# Nanobody design against a Pantoea MmcQ/YjbR family DNA-binding protein

Target sequence: MTKTVTAILPGDVVQVINVDDKDDQANFRGDNGAVLSLPIVPYDVDGQQHHISIYSDDIPDERIKEAIRTGR

Starting nanobody (VHH): QVQLQESGGGLVQAGGSLRLSCVASGRTISNDLMVWFRQAPGKERKFVAAIQVGGTLYAESVKGRFTISRDNAKNTVHLQMNSLKPEDTAVYYCHSADFRSRRSYWGKGTQVTVSS

Folding the sequences together gives this model.
Amino acid sequence: MTKTVTAILPGDVVQVINVDDKDDQANFRGDNGAVLSLPIVPYDVDGQQHHISIYSDDIPDERIKEAIRTGR
Amino acid sequence: QVQLQESGGGLVQAGGSLRLSCVASGRTISNDLMVWFRQAPGKERKFVAAIQVGGTLYAESVKGRFTISRDNAKNTVHLQMNSLKPEDTAVYYCHSADFRSRRSYWGKGTQVTVSS
Repeated sequence: MTKTVTAILPGDVVQVINVDDKDDQANFRGDNGAVLSLPIVPYDVDGQQHHISIYSDDIPDERIKEAIRTGR
Repeated sequence: QVQLQESGGGLVQAGGSLRLSCVASGRTISNDLMVWFRQAPGKERKFVAAIQVGGTLYAESVKGRFTISRDNAKNTVHLQMNSLKPEDTAVYYCHSADFRSRRSYWGKGTQVTVSS
């Protein structure tokens, strides 16, 4: 079973990935194959739960919602 | 009280080098995602480089010229900036993301000015 995670990486780069339902971290390749690991947390939009991985707690709520809705 | 203090900025001619430091106090940053941002006058803050255990990431405009590194013994992150260009002129900010507490911290910034 998988879940969809919307990630916002440094540089305001949005990725949408599918991971195992039991995963609590999402992994992203950086330069030279290095891996960045961000926690997967629940995020509610209009009563529907989503999963996000964001690089900073200072990302505005409106930006997070836009990333979920558009994938970018 | 958590504080991030940037240093190492200044005036340098194009083609020159600077090394920025971000020293943290009040918490250990060795497991944080540490990010350098920069902000030119009248512009949005832009990503420069990030470091976490296991990886680094660079903005396309700085790849090959800038290197982010961490000295855990000194609770410090560095940004080595080589082959500087006038467009690198900005205030450079250090940012720490603490995912366990879900808190983020910002330094006050250090000015980098690159003259042609």

The site on this MmcQ/YjbR family protein takes in Pro10 and Gly11, the strands and turn from Arg29 to Val41, and the stretch from Ile54 to Asp58. The nanobody meets it with all three CDR loops and part of its framework. Numbering is sequential along each chain and follows no antibody scheme.

Every structure and outcome here is computed, and none rests on a binding measurement. All substitutions are in the binder. Each design is built on, and compared with, the current lead, initially the starting nanobody.

## CDR2 and the CDR3 contacts near target Tyr55

L57A shortens a CDR2 leucine that packs on the target's Pro10 and Leu36. The design ranks far lower and has no reliable bound pose. Alanine is probably too small to cover these nonpolar residues, and the lead is unchanged.

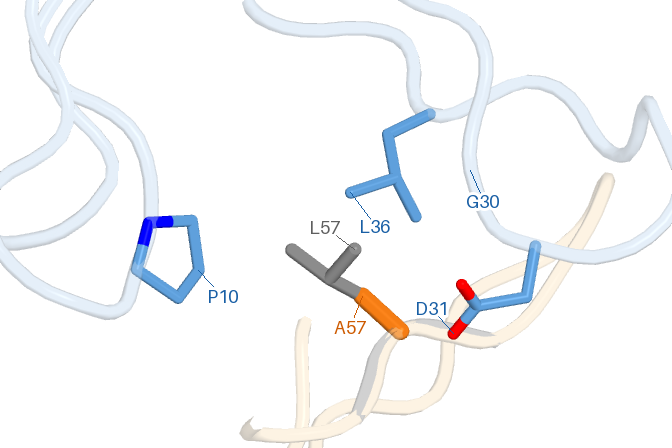
L57A laid onto the earlier pose near target Pro10, Gly30, Asp31 and Leu36, with the old side chain gray, the new one orange and target residues blue. In every panel, a dashed line is a polar contact in that particular model; only those that persist from model to model count as bonds in the text.

G54V and F99K come together. In CDR2, Gly54 makes a backbone-to-backbone hydrogen bond with target Val35; in CDR3, Phe99 lies against target Leu38, Pro39 and Tyr55. Predicted binding is stronger, and this design becomes the current lead.

The backbones of Val54 and Lys99 hydrogen-bond to target Asn32 and Gln25, respectively. Binder Thr56 also gains a backbone bond to Asn32, and binder Leu33 and Gln52 gain packing on target Pro10 and Leu36, respectively. Binder Arg103 loses its backbone bond to target Asp57. The gain may come from a better-seated CDR2, but neither substitution can be credited alone.

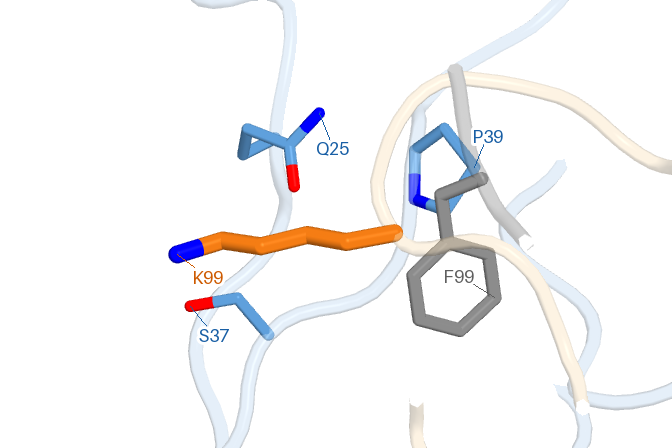
F99K near target Gln25, Ser37 and Pro39, with the old binder laid onto the new pose.

H95Y replaces a CDR3 histidine that rests on target Tyr55 and Ser56 and hydrogen-bonds to the serine. The modelled interaction gets much weaker, with no dependable pose. The longer tyrosine may crowd this spot and misplace the hydrogen bond, so His95 stays.

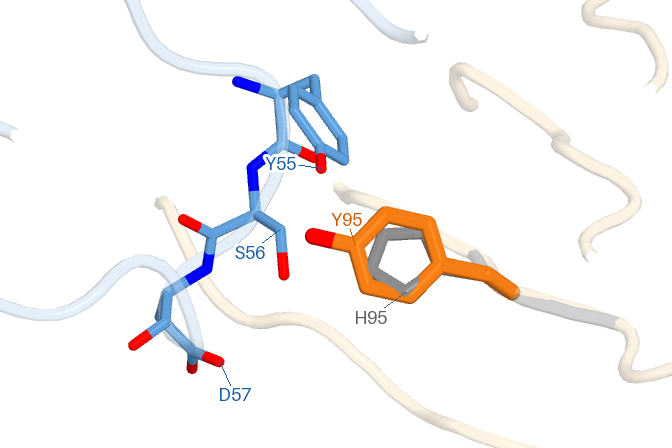
H95Y laid onto the earlier pose beside target Tyr55, Ser56 and Asp57.

L57P changes the leucine that, in the current lead, packs on target Gly30 and Leu36. This design ranks much worse and cannot be placed confidently. Proline has less reach and lacks a backbone NH, so it may disturb both the packing and the shape of CDR2.

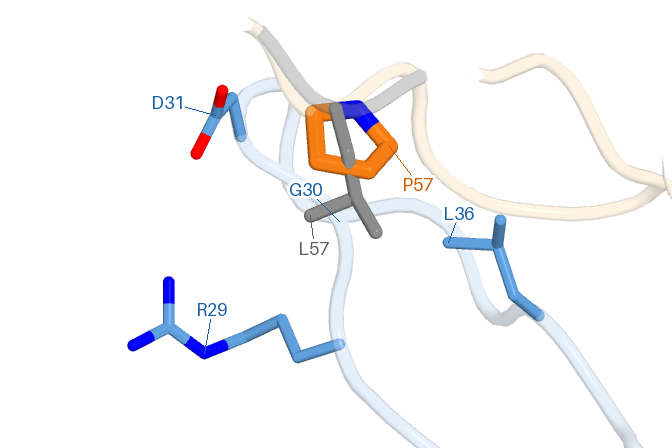
L57P laid onto the earlier pose near target Arg29, Gly30, Asp31 and Leu36.

The next design pairs V54P with A97E. Val54 has its backbone bond to target Asn32, while Ala97 in CDR3 only grazes target Tyr55. Predicted binding is far weaker, and the pose is uncertain. Proline could distort the CDR2 turn, or glutamate could be repelled by target Asp57. Neither is kept.

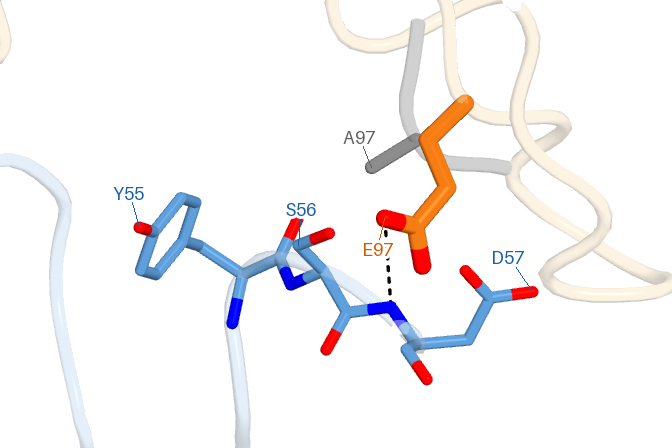
A97E beside target Tyr55, Ser56 and Asp57.

## The target's Leu36 strand and Ser56–Asp58 loop

G55Q and D98K alter two lightly engaged residues. Gly55 in CDR2 skims target Asn32, Ala34, Val35 and Leu36, and Asp98 in CDR3 brushes target Pro39. The pair ranks far below the current lead.

Gln55 packs on target Gly30, Ala34, Val35 and Leu36 and hydrogen-bonds to the Leu36 backbone, while Lys98 hardly reaches target Tyr55 and Asp57. Binder Leu33 picks up Leu36, but binder Leu57 loses it, and binder Arg102 leaves target Val41. The glutamine's new contacts may come at the cost of the overall fit, though the lysine could equally be responsible.

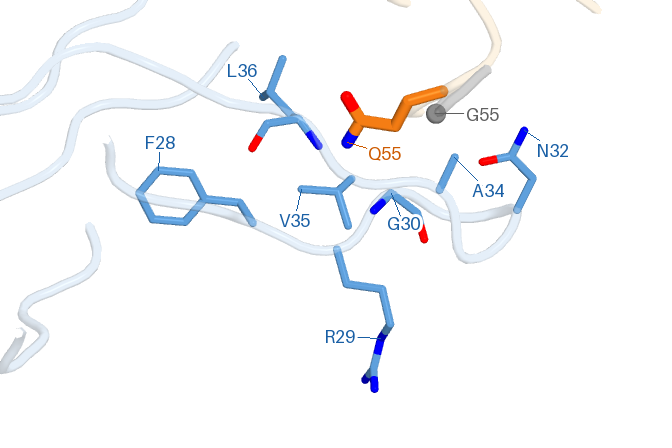
G55Q among target Phe28, Arg29, Gly30, Asn32, Ala34, Val35 and Leu36.

S104N enlarges a CDR3 serine that hydrogen-bonds to target Ser56 and Asp57, with both side chains and backbones involved. The modelled interaction gets far weaker. Asn104 merely packs on Asp57, binder Trp106 loses its hydrogen bond to target Asp58, and binder Leu33 leaves target Pro10. Polarity alone seems insufficient: the bonds probably need a short hydroxyl side chain.

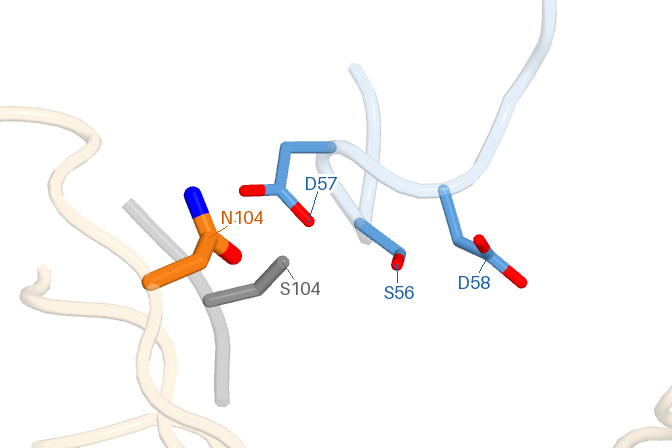
S104N against target Ser56, Asp57 and Asp58.

A50V and L57R both fall in CDR2, where Ala50 is in slight contact with target Pro10 and Leu57 packs on target Gly30 and Leu36. The result ranks far worse, without a trustworthy pose. Arginine brings charge to a nonpolar contact and valine may crowd Pro10, but their effects cannot be separated.

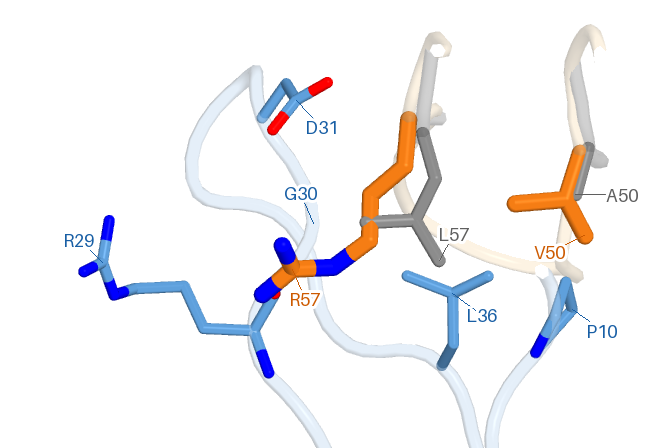
L57R and A50V laid onto the earlier pose near target Pro10, Arg29, Gly30, Asp31 and Leu36.

R102S and R103G remove neighbouring CDR3 arginines, the first packed on target Val41 and the second just touching target Asp57. Predicted binding is weaker, so both arginines stay. Ser102 makes no consistent contact, and Gly103 remains marginal. Binder Ser104 gains a hydrogen bond to target Asp58 but loses bonds to Asp57. Lost packing, less positive charge beside an acidic loop and a looser backbone could all contribute.

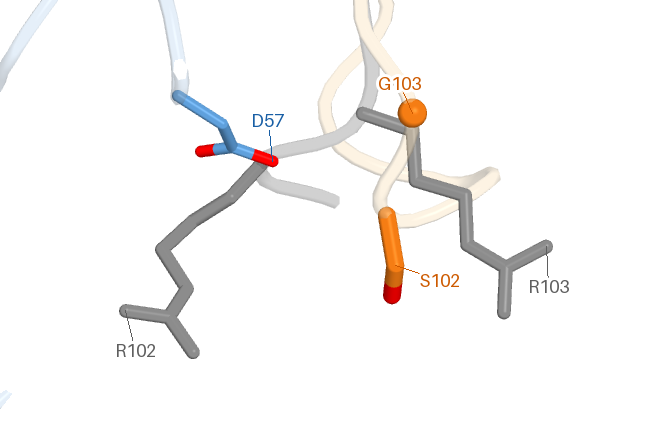
R102S and R103G near target Asp57, with the old binder laid onto the new pose.

Q52M swaps out a CDR2 glutamine that lies on target Leu36 and hydrogen-bonds to the backbone of target Ser37. The design ranks much lower, and no convincing pose emerges. Methionine is similar in size but lacks the amide, which suggests that the bond to this strand matters.

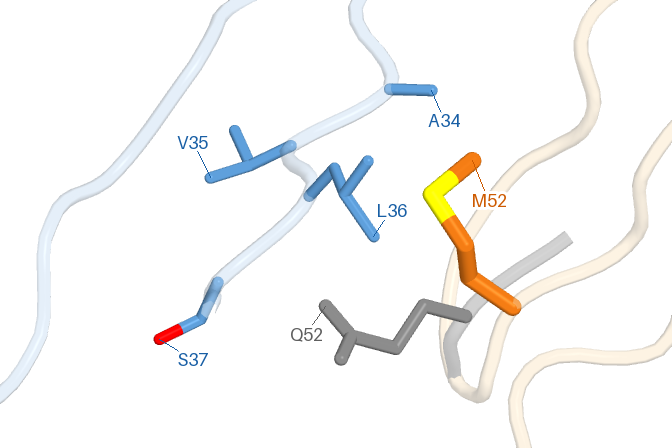
Q52M beside target Ala34, Val35, Leu36 and Ser37.

With S104I, a branched hydrocarbon replaces the serine bonded to target Ser56 and Asp57. Predicted binding is much weaker, and the binder has no well-defined placement. Isoleucine probably fits poorly because it adds bulk and cannot hydrogen-bond through its side chain.

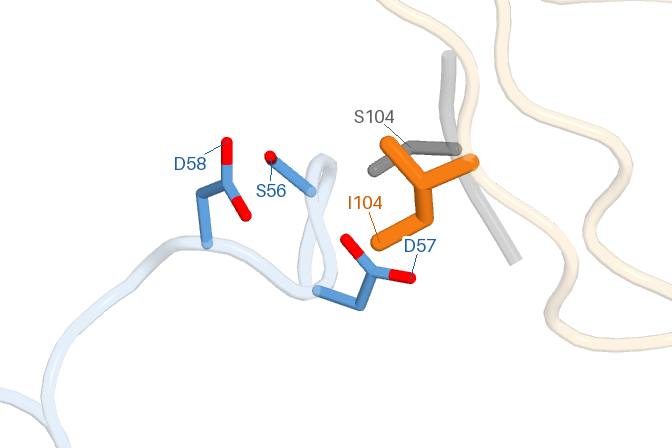
S104I laid onto the earlier pose at target Ser56, Asp57 and Asp58.

L57K with S104N changes both the leucine on target Gly30 and Leu36 and the serine on target Ser56 and Asp57. This combination ranks far lower and yields no reliable pose. S104N is already costly alone, so lysine's share is unknown.

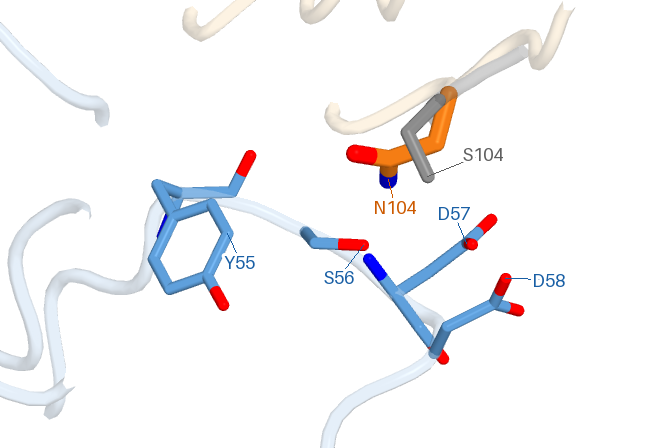
S104N laid onto the earlier pose near target Tyr55, Ser56, Asp57 and Asp58.

## The target's Pro10 patch and acidic loop

L33D and S104D introduce two carboxylates. Leu33 in CDR1 packs on target Pro10 and Leu38, and Ser104 bonds to target Ser56 and Asp57. The modelled interaction gets far weaker, leaving the pose unresolved. Either substitution could explain this, since one puts charge on a nonpolar patch and the other puts it beside target Asp57 and Asp58.

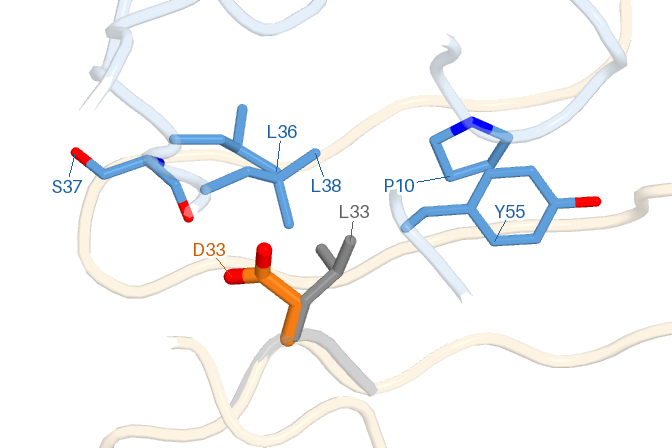
L33D laid onto the earlier pose among target Pro10, Leu36, Ser37, Leu38 and Tyr55.

L57G and S104T remove the side chain resting on target Gly30 and Leu36 and add a methyl group to the serine at target Ser56 and Asp57. The design ranks much worse, with no credible pose. Given the L57A result, losing leucine may be enough, and threonine's effect is not isolated.

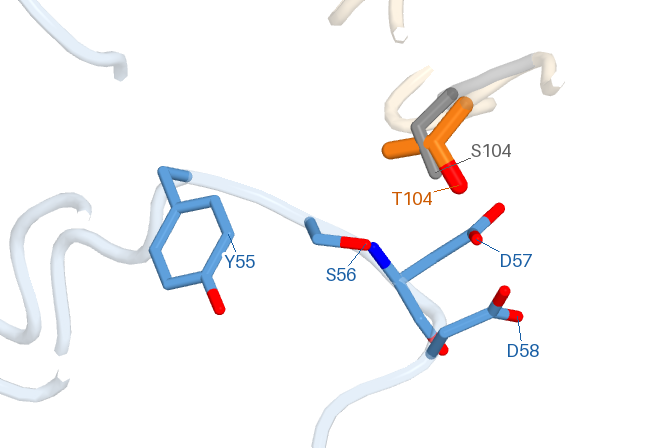
S104T laid onto the earlier pose beside target Tyr55, Ser56, Asp57 and Asp58.

L57F puts an aromatic ring in place of the leucine on target Gly30 and Leu36. It ranks lower than the current lead.

Phe57 packs on target Pro10, Ala34 and Leu36. Binder Leu33 shifts from Pro10 to Leu36, and framework Val35 and Phe37 gain contact with target Tyr55 and Ser56, respectively. However, the backbone bonds from binder Val54 to target Asn32 and from binder Thr56 to target Asp31 disappear. The ring appears to suit the nonpolar surface while displacing CDR2, and Leu57 stays.

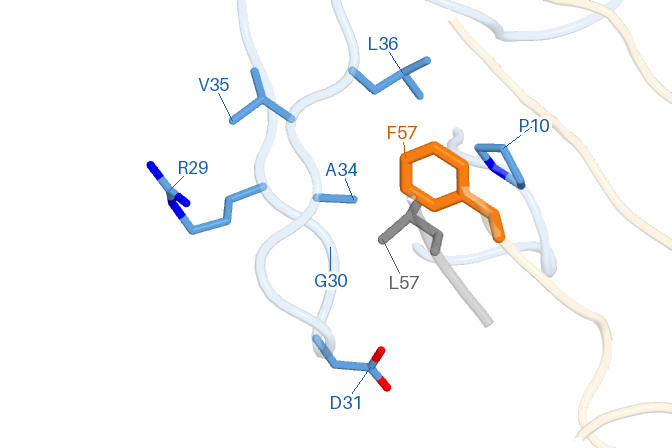
L57F among target Pro10, Arg29, Gly30, Asp31, Ala34, Val35 and Leu36.

A50D and S104Q replace the alanine that grazes target Pro10 and the serine bonded to target Ser56 and Asp57. Predicted binding is far weaker, and no pose is well supported. Aspartate may be poorly hydrated against the proline, and glutamine may be too long for the serine's bonds.

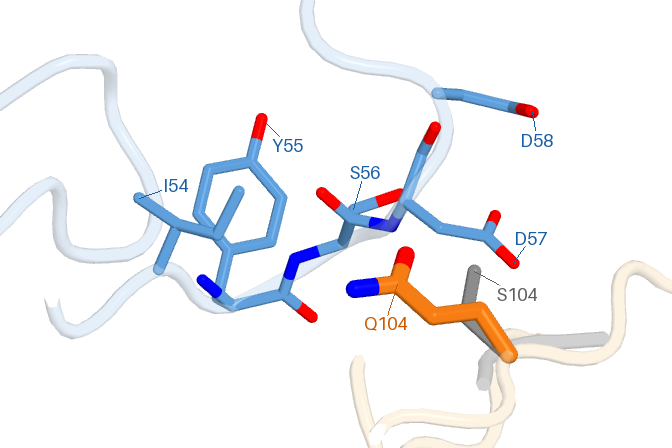
S104Q laid onto the earlier pose near target Ile54, Tyr55, Ser56, Asp57 and Asp58.

## The CDR2 turn and CDR3 position 104

G55A adds a methyl group to the glycine that skims target Asn32, Ala34, Val35 and Leu36. The modelled interaction gets stronger, and this design becomes the current lead. Ala55 packs on Ala34 and Leu36, while binder Leu57 gives up its Leu36 contact. The methyl probably fills a small nonpolar gap, and it may also steady the turn.

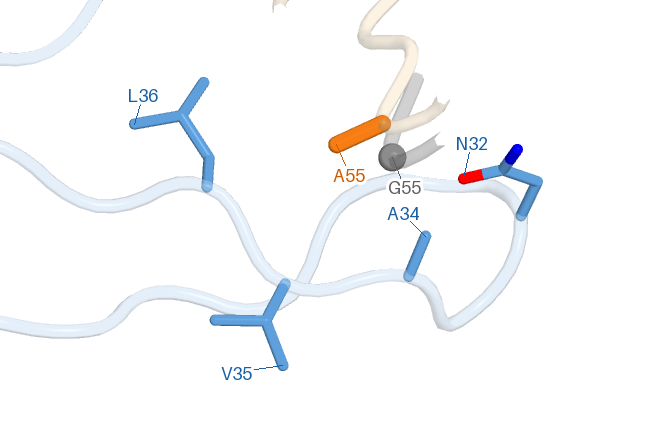
G55A against target Asn32, Ala34, Val35 and Leu36.

V54F and S104T change the valine whose backbone bonds to target Asn32 and the serine that, in this lead, bonds to target Asp57. The design ranks worse, so neither is carried forward.

Phe54 keeps the Asn32 bond without adding packing. Thr104 lies on target Ser56 and hydrogen-bonds to Asp57 and Asp58, but lacks the serine's backbone bond. Binder Leu33, Ala97 and Arg102 lose packing on target Pro10, Ser56 and Tyr55, respectively. A small shift in the pose may be responsible, but the contacts do not show which substitution causes it.

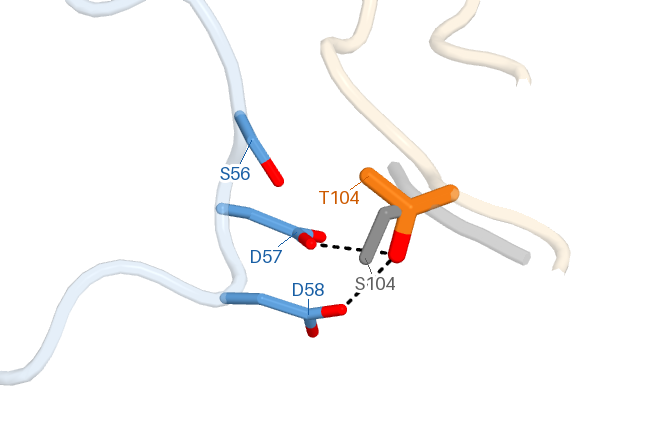
S104T beside target Ser56, Asp57 and Asp58.

## The resulting complex

The best design carries G54V, F99K and G55A. It ranks far higher than the starting nanobody, and its interface is predicted with confidence.

Final sequence: QVQLQESGGGLVQAGGSLRLSCVASGRTISNDLMVWFRQAPGKERKFVAAIQVVATLYAESVKGRFTISRDNAKNTVHLQMNSLKPEDTAVYYCHSADKRSRRSYWGKGTQVTVSS

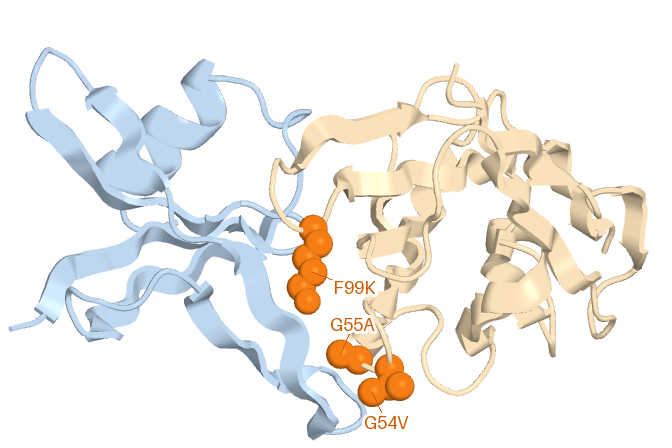
The final complex, with the target pale blue, the binder pale orange and side chains that differ from the start as orange spheres.

## What this target wants from a binder

On the target's nonpolar surface around Pro10, Gly30, Ala34 and Leu36, the predictions favor closely sized hydrophobic side chains: leucine at binder position 57 and alanine at 55. Binder Leu33, Phe47 and Ala50 also cover Pro10, while Leu33 and Phe37 pack on target Tyr55.

Along the target's Asp31–Ser37 stretch, they favor keeping Gln52's amide for the Ser37 backbone. The backbone of binder residues 54, 56 and 58 bonds to Asp31 and Asn32, and binder Lys63 forms a salt bridge with Asp31. Val54 and Lys99 are supported only as a pair.

At the target's Ser56–Asp58 loop, the favored binder residues are His95 for Ser56 and a small hydroxyl, Ser104, for Asp57, with Trp106 bonding to Asp58. The arginines at 102 and 103 are best kept, and Arg102 ends up packed from target Pro39 and Val41 across to Ser56.

The predictions argue against shrinking or enlarging Leu57, adding bulk at 95 or 104, and removing the amide at 52. Charge at 33, 50 or 57 and acids at 97 or 104 also look unfavorable, though these appear only alongside other substitutions. Extra local contacts are a poor guide when they come with lost hydrogen bonds or packing elsewhere.